# Tuning a nanobody against an MmcQ/YjbR family protein

The target is an MmcQ/YjbR family DNA-binding protein from Coriobacteriia: MTRDELLALVADRYQTTPEHLWERWPGYAVLRNTSNQKWYGVVMDVPAGRLGLEDAAPDERVDILNVKVDPDDSLVLRLSQDILPAYHMSRRNWVSVRLARVPGELVGELIETSRRLTA

The starting nanobody, numbered sequentially along its chain: AVQLQASGGGFVQPGGSLRLSCAASGFTFGLPTSGWFRQAPGKEREFVSAINWDDGSTYYADSVKGRFTISRDNSKNTVYLQMNSLRAEDTATYYCARSPFASAEAVRQAELYPVWGQGTQVTVSS

All structures and binding effects here are computed predictions rather than lab measurements.

## The CDR3 contacts, with changes in CDR1

Introduced into this binder, alanine 106 to lysine and glutamate 111 to aspartate are a large setback for predicted binding. In CDR3 of the starting design, our first template, Ala106 rests against target His88, while Glu111 lies against target Arg24 and Trp25 and forms a salt bridge with the arginine. The variant cannot be placed reliably on the target. Aspartate may be too short for those contacts, or lysine too bulky beside the histidine.

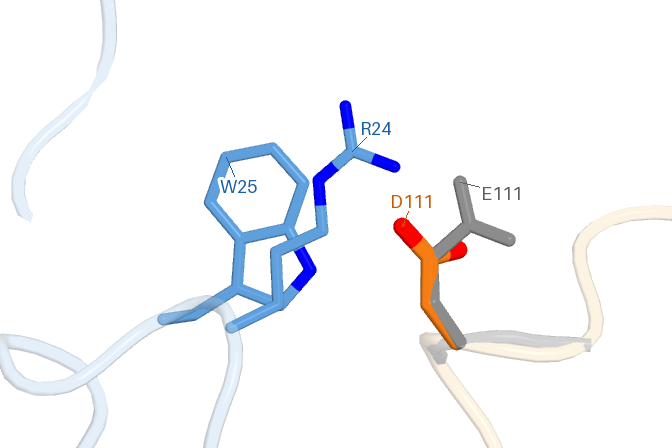
Glutamate 111 to aspartate, laid onto the template's pose near target Arg24 and Trp25, with the old side chain gray, the new one orange and target residues blue. Throughout, dashed lines are the polar contacts of just the one model drawn; the text goes by what most predictions agree on, which may be fewer bonds.

Per the model, tyrosine 113 to aspartate with proline 114 to valine probably impairs recognition severely. Binder Tyr113 only grazes target Trp22, whereas Pro114 sits against target Leu21 and Trp22. No dependable binding geometry emerges, so the contacts cannot say which change does the damage.

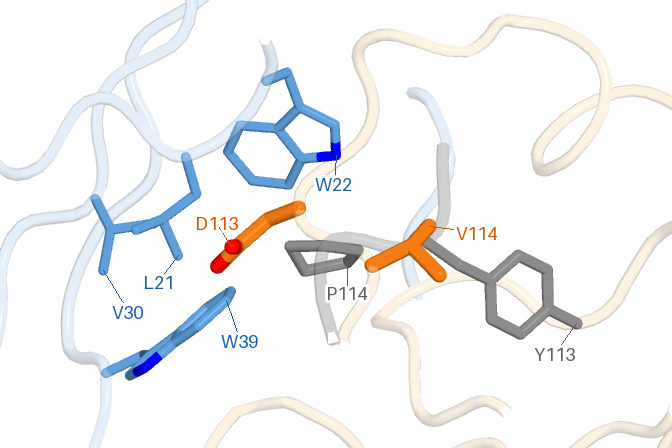
Tyrosine 113 to aspartate and proline 114 to valine, laid onto the template's pose near target Leu21, Trp22, Val30 and Trp39.

With glycine 30 to isoleucine and glutamate 111 to leucine in place, predicted binding falls. Gly30, in CDR1, brushes target Trp39 in the template, but the variant's placement is uncertain. Leucine cannot form the salt bridge to target Arg24, and a branched residue in place of glycine could also restrict the loop's shape.

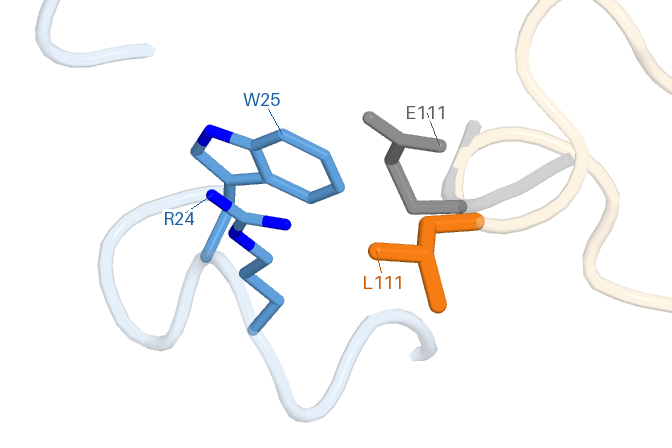
Glutamate 111 to leucine, beside target Arg24 and Trp25.

Changing glutamate 105 to proline and glutamate 111 to glycine is expected to make the nanobody bind worse. Binder Glu105 has only a glancing contact with target Arg50, while glycine at 111 leaves no side chain to meet target Arg24 and Trp25. There is no reliable complex to inspect, and either change could also disturb the CDR3 backbone.

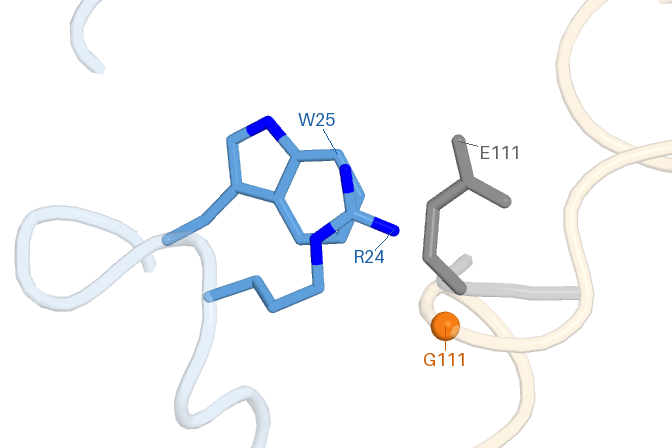
Glutamate 111 to glycine, beside target Arg24 and Trp25.

Introduced together, phenylalanine 29 to serine, proline 100 to leucine and alanine 106 to threonine are a setback for modelled binding. In the template, Phe29 meets target Lys38, Pro100 nestles against target Trp22 and Trp39, and Ala106 meets target His88. Proline rings suit aromatic faces, so leucine may fit less well, but three changes and an uncertain placement leave the cause open.

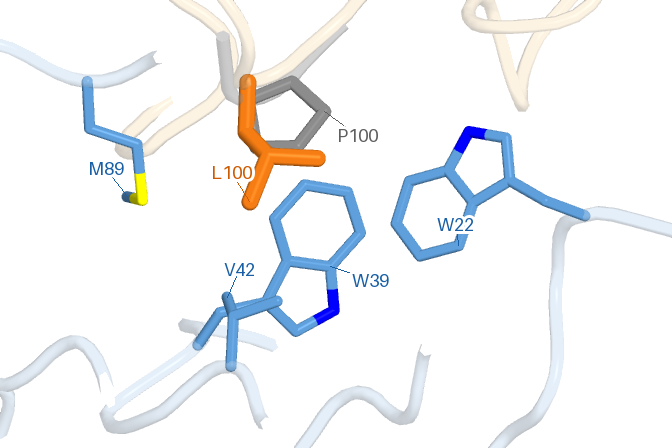
Proline 100 to leucine, among target Trp22, Trp39, Val42 and Met89.

The model suggests that phenylalanine 101 to isoleucine with proline 114 to asparagine greatly impairs recognition. Binder Phe101 occupies a largely hydrophobic pocket formed by target Trp22, Tyr28, Met44, His88 and Met89. Isoleucine is also hydrophobic but lacks the broad ring, so it probably fills that space poorly. The variant finds no convincing fit, and replacing the proline beside target Leu21 and Trp22 may contribute.

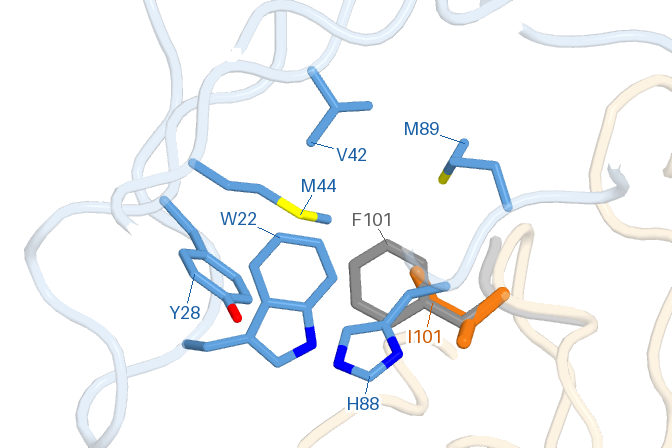
Phenylalanine 101 to isoleucine, among target Trp22, Tyr28, Val42, Met44, His88 and Met89.

With phenylalanine 27 to tyrosine and phenylalanine 101 to proline, computed binding falls sharply. Binder Phe27 leans on target Gln37, and tyrosine preserves its ring. Proline at 101 is the likelier culprit, since it removes the aromatic group from the pocket and constrains the backbone, though no trustworthy complex is available to confirm this.

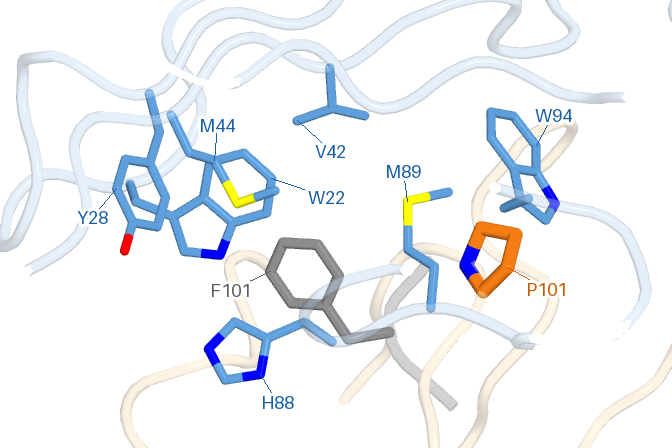
Phenylalanine 101 to proline, among target Trp22, Tyr28, Val42, Met44, His88, Met89 and Trp94.

## Around target His88

Changing threonine 28 to isoleucine and alanine 102 to serine is predicted to make the nanobody bind better. Position 28 has no consistent target contact before or after. Binder Ser102 keeps alanine's backbone-to-backbone hydrogen bond with target His88 and adds a hydrogen bond to the backbone of target Ser90. A small hydroxyl finding a partner is a plausible explanation, although the two changes are not tested separately. This variant becomes the template.

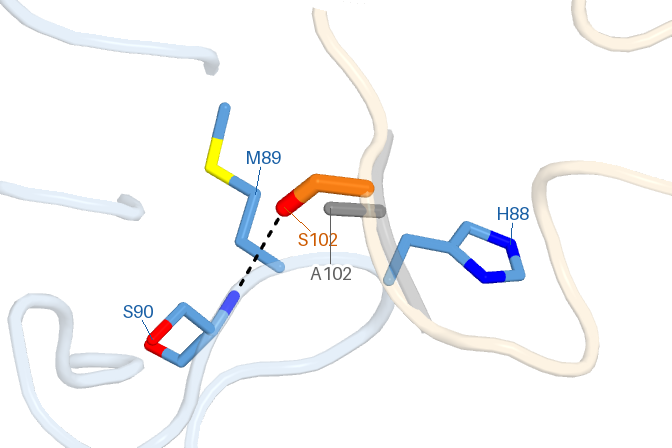
Alanine 102 to serine, beside target His88, Met89 and Ser90.

Introduced into the new template, phenylalanine 29 to arginine and leucine 112 to tryptophan are a major setback for predicted binding. Binder Leu112 tucks against target Trp25 and His88, and its backbone hydrogen-bonds to target Trp22. Tryptophan may crowd that space, while arginine puts a positive charge where Phe29 meets target Lys38. Both ideas are tentative, because the variant has no well-defined placement.

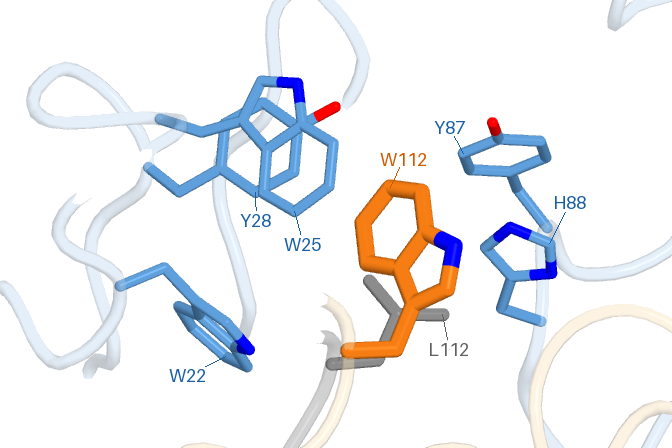
Leucine 112 to tryptophan, among target Trp22, Trp25, Tyr28, Tyr87 and His88.

## Around target Trp39

Per the model, proline 32 to glutamate, serine 34 to valine and glutamine 109 to arginine probably enhance recognition. None of the old residues touches the target consistently. Now Glu32 in CDR1 lies against target Trp39, Arg109 in CDR3 grazes target Trp25 and His88, and Val34 still has no steady contact.

Elsewhere, binder Leu31 trades target Trp39 for Thr118, and binder Phe29 leaves target Lys38. Asp54 in CDR2 gains a salt bridge with target Lys68, while binder Arg98 comes near the like-charged target Arg32. Removing the proline may let CDR1 settle differently, but the credit belongs to the set, and all three changes carry forward.

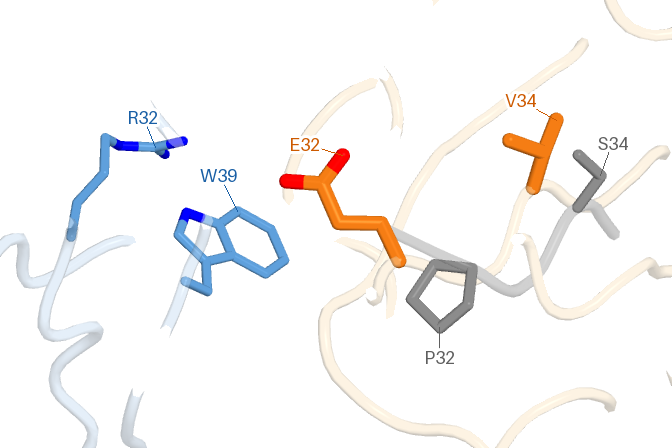
Proline 32 to glutamate and serine 34 to valine, with target Arg32 and Trp39.

With glutamate 32 to glutamine and serine 99 to threonine in place, predicted binding stays about level. Binder Gln32 meets target Trp39 as glutamate does, and position 99 skims the same ring either way. This suggests that the negative charge at 32 is dispensable. The template keeps Glu32 and Ser99.

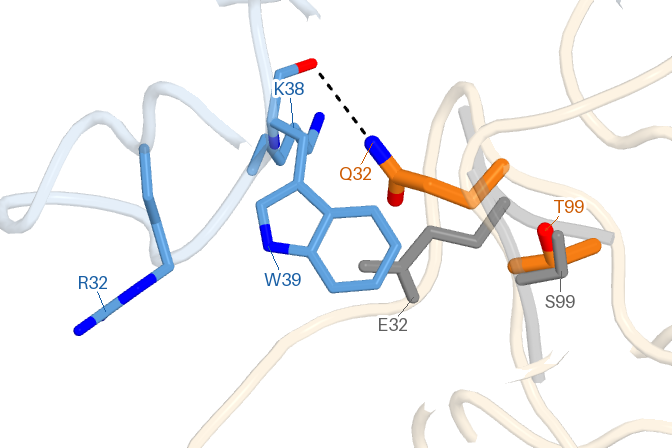
Glutamate 32 to glutamine and serine 99 to threonine, with target Arg32, Lys38 and Trp39.

Changing arginine 98 to tryptophan, proline 100 to phenylalanine and serine 103 to tryptophan is expected to make the nanobody bind far worse. In the template, Arg98 touches target Trp39, Pro100 fits against target Trp22, Trp39 and Val42, and Ser103 lies against target His88 and Met89, pairing its backbone with the histidine's. The variant cannot be positioned with confidence. Three large aromatics probably overfill this stretch, outweighing any relief of repulsion from target Arg32.

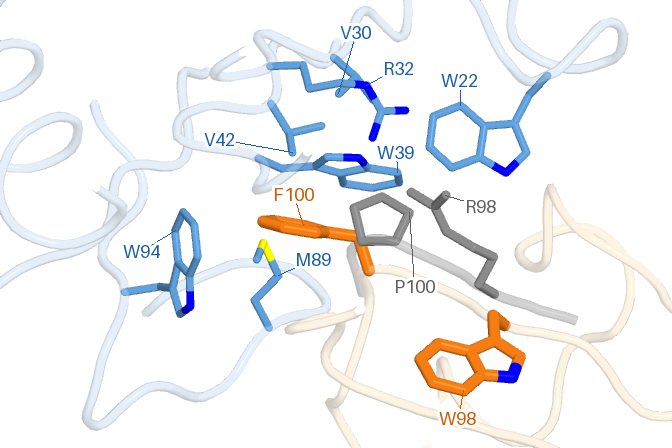
Proline 100 to phenylalanine and arginine 98 to tryptophan, among target Trp22, Val30, Arg32, Trp39, Val42, Met89 and Trp94.

## Around target Trp25

Introduced together, phenylalanine 27 to asparagine and leucine 112 to tryptophan are a setback for computed binding. Binder Asn27 retains only a faint contact with target Gln37. Trp112 keeps leucine's backbone hydrogen bond to target Trp22 and its contacts with Trp25 and His88, and also reaches target Tyr28. So the larger ring can be accommodated, but both variants carrying it fare worse. It may introduce strain, or its companion changes may be responsible.

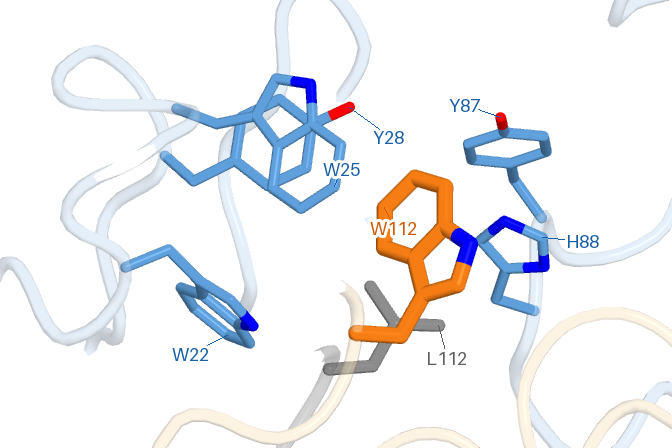
Leucine 112 to tryptophan, with target Trp22, Trp25, Tyr28, Tyr87 and His88.

According to the model, glutamate 32 to tyrosine with glutamate 111 to tyrosine probably impairs recognition badly. Each tyrosine keeps its predecessor's partner, target Trp39 and Trp25 respectively, and this template already lacks the salt bridge to target Arg24. Binder Leu31 loses target Thr118, and binder Arg98 loses contact with target Trp39 and Arg32. The rings may displace the loops, but these contacts do not fully explain so large a drop.

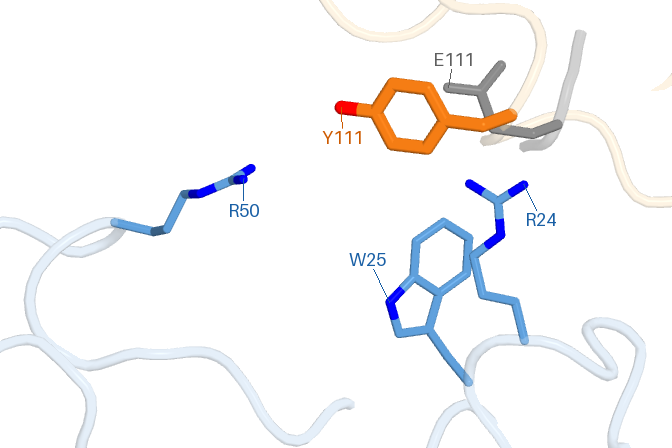
Glutamate 111 to tyrosine, near target Arg24, Trp25 and Arg50.

## The hydrophobic patch and its Leu21 edge

With proline 100 to methionine and serine 102 to leucine in place, modelled binding falls. Binder Met100 keeps target Trp39 and gains Val30, but loses Trp22 and Val42. Binder Leu102 retains the backbone bond to target His88 and reaches Met89 and Trp94, at the cost of the hydrogen bond to Ser90. Binder Arg98 and Phe101 also lose target Trp39 and Val42, respectively. The new hydrophobic contacts apparently do not make up for the compact fit they replace.

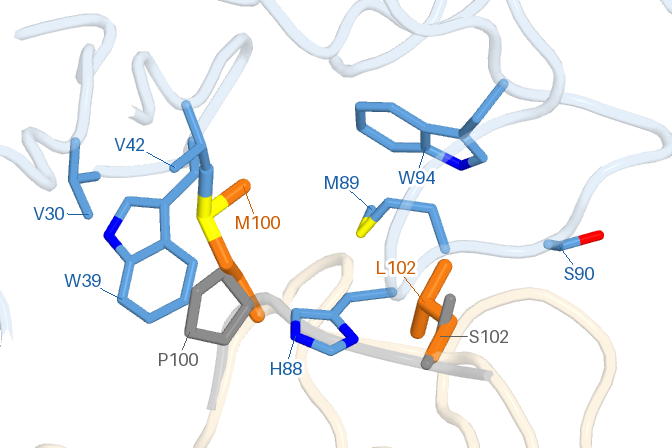
Proline 100 to methionine and serine 102 to leucine, among target Val30, Trp39, Val42, His88, Met89, Ser90 and Trp94.

Changing proline 100 to tryptophan and proline 114 to tryptophan is predicted to make the nanobody bind much worse. Both prolines touch target Trp22, with Pro100 also meeting target Trp39 and Val42, and Pro114 target Leu21. No credible arrangement emerges for the variant. Crowding at 100 would fit the results with leucine, phenylalanine and methionine there, though none is tested alone.

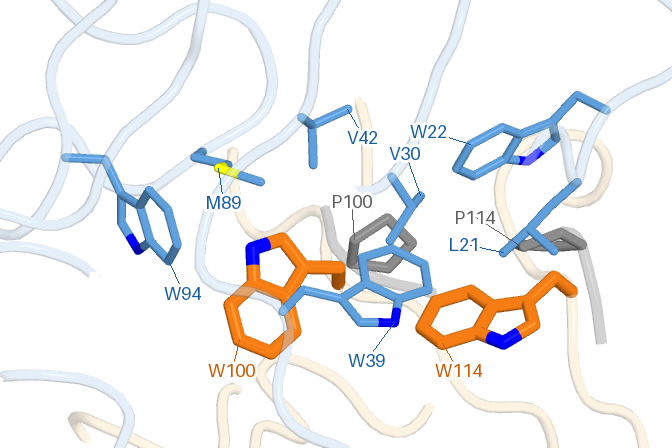
Proline 100 to tryptophan and proline 114 to tryptophan, among target Leu21, Trp22, Val30, Trp39, Val42, Met89 and Trp94.

Introduced into the template, alanine 104 to serine and proline 114 to glutamate are an improvement for predicted binding. Position 104 has no steady target contact either way. Binder Glu114 still lies against target Leu21 and Trp22, presumably through its methylene groups, so that contact does not require proline. Binder Leu31 regains target Trp39 as binder Arg98 loses it. The contacts offer no clear explanation for the gain, and both changes are kept.

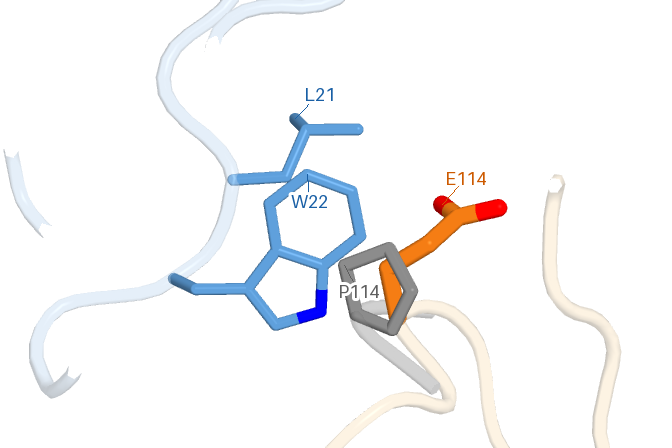
Proline 114 to glutamate, beside target Leu21 and Trp22.

## The whole interface

That variant is the best design overall: AVQLQASGGGFVQPGGSLRLSCAASGFIFGLETVGWFRQAPGKEREFVSAINWDDGSTYYADSVKGRFTISRDNSKNTVYLQMNSLRAEDTATYYCARSPFSSSEAVRRAELYEVWGQGTQVTVSS

It carries threonine 28 to isoleucine, proline 32 to glutamate, serine 34 to valine, alanine 102 to serine, alanine 104 to serine, glutamine 109 to arginine and proline 114 to glutamate. It is predicted to bind far better than the starting nanobody, and its interface is modelled with confidence.

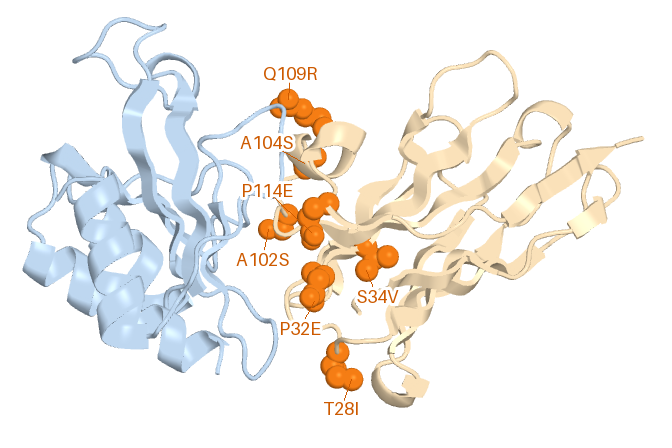
The whole final complex, with the target pale blue, the binder pale orange and side chains that differ from the start as orange spheres.

The predictions favor a CDR3 that fits closely around the target's aromatic residues. That means a compact proline at 100 against target Trp22 and Trp39, and a phenylalanine at 101 in the pocket of target Trp22, Tyr28, Val42, Met44 and His88. Small residues at 102 and 103 pair their backbones with target His88, and serine at 102 also reaches target Ser90. Binder Ala106 and Leu112 supply modest hydrophobic side chains around the same histidine.

Toward the edges, the predictions favor keeping glutamate at 111 against target Trp25, since every variant that replaces it does worse. Position 114 accepts glutamate or proline, and position 32 glutamate or glutamine. Binder Leu31 adds contact with target Lys38, Trp39 and Thr118, and the acidic binder Asp54 pairs with target Lys68. Binder Arg98 and Arg109 end up near target Arg32 and Arg50, respectively, and those like-charge pairings are probably tolerated rather than helpful.

The predictions disfavor removing the ring at 101, enlarging the residue at 100 or adding bulky aromatics along CDR3. Because every variant combines changes, these preferences for single positions remain inferences.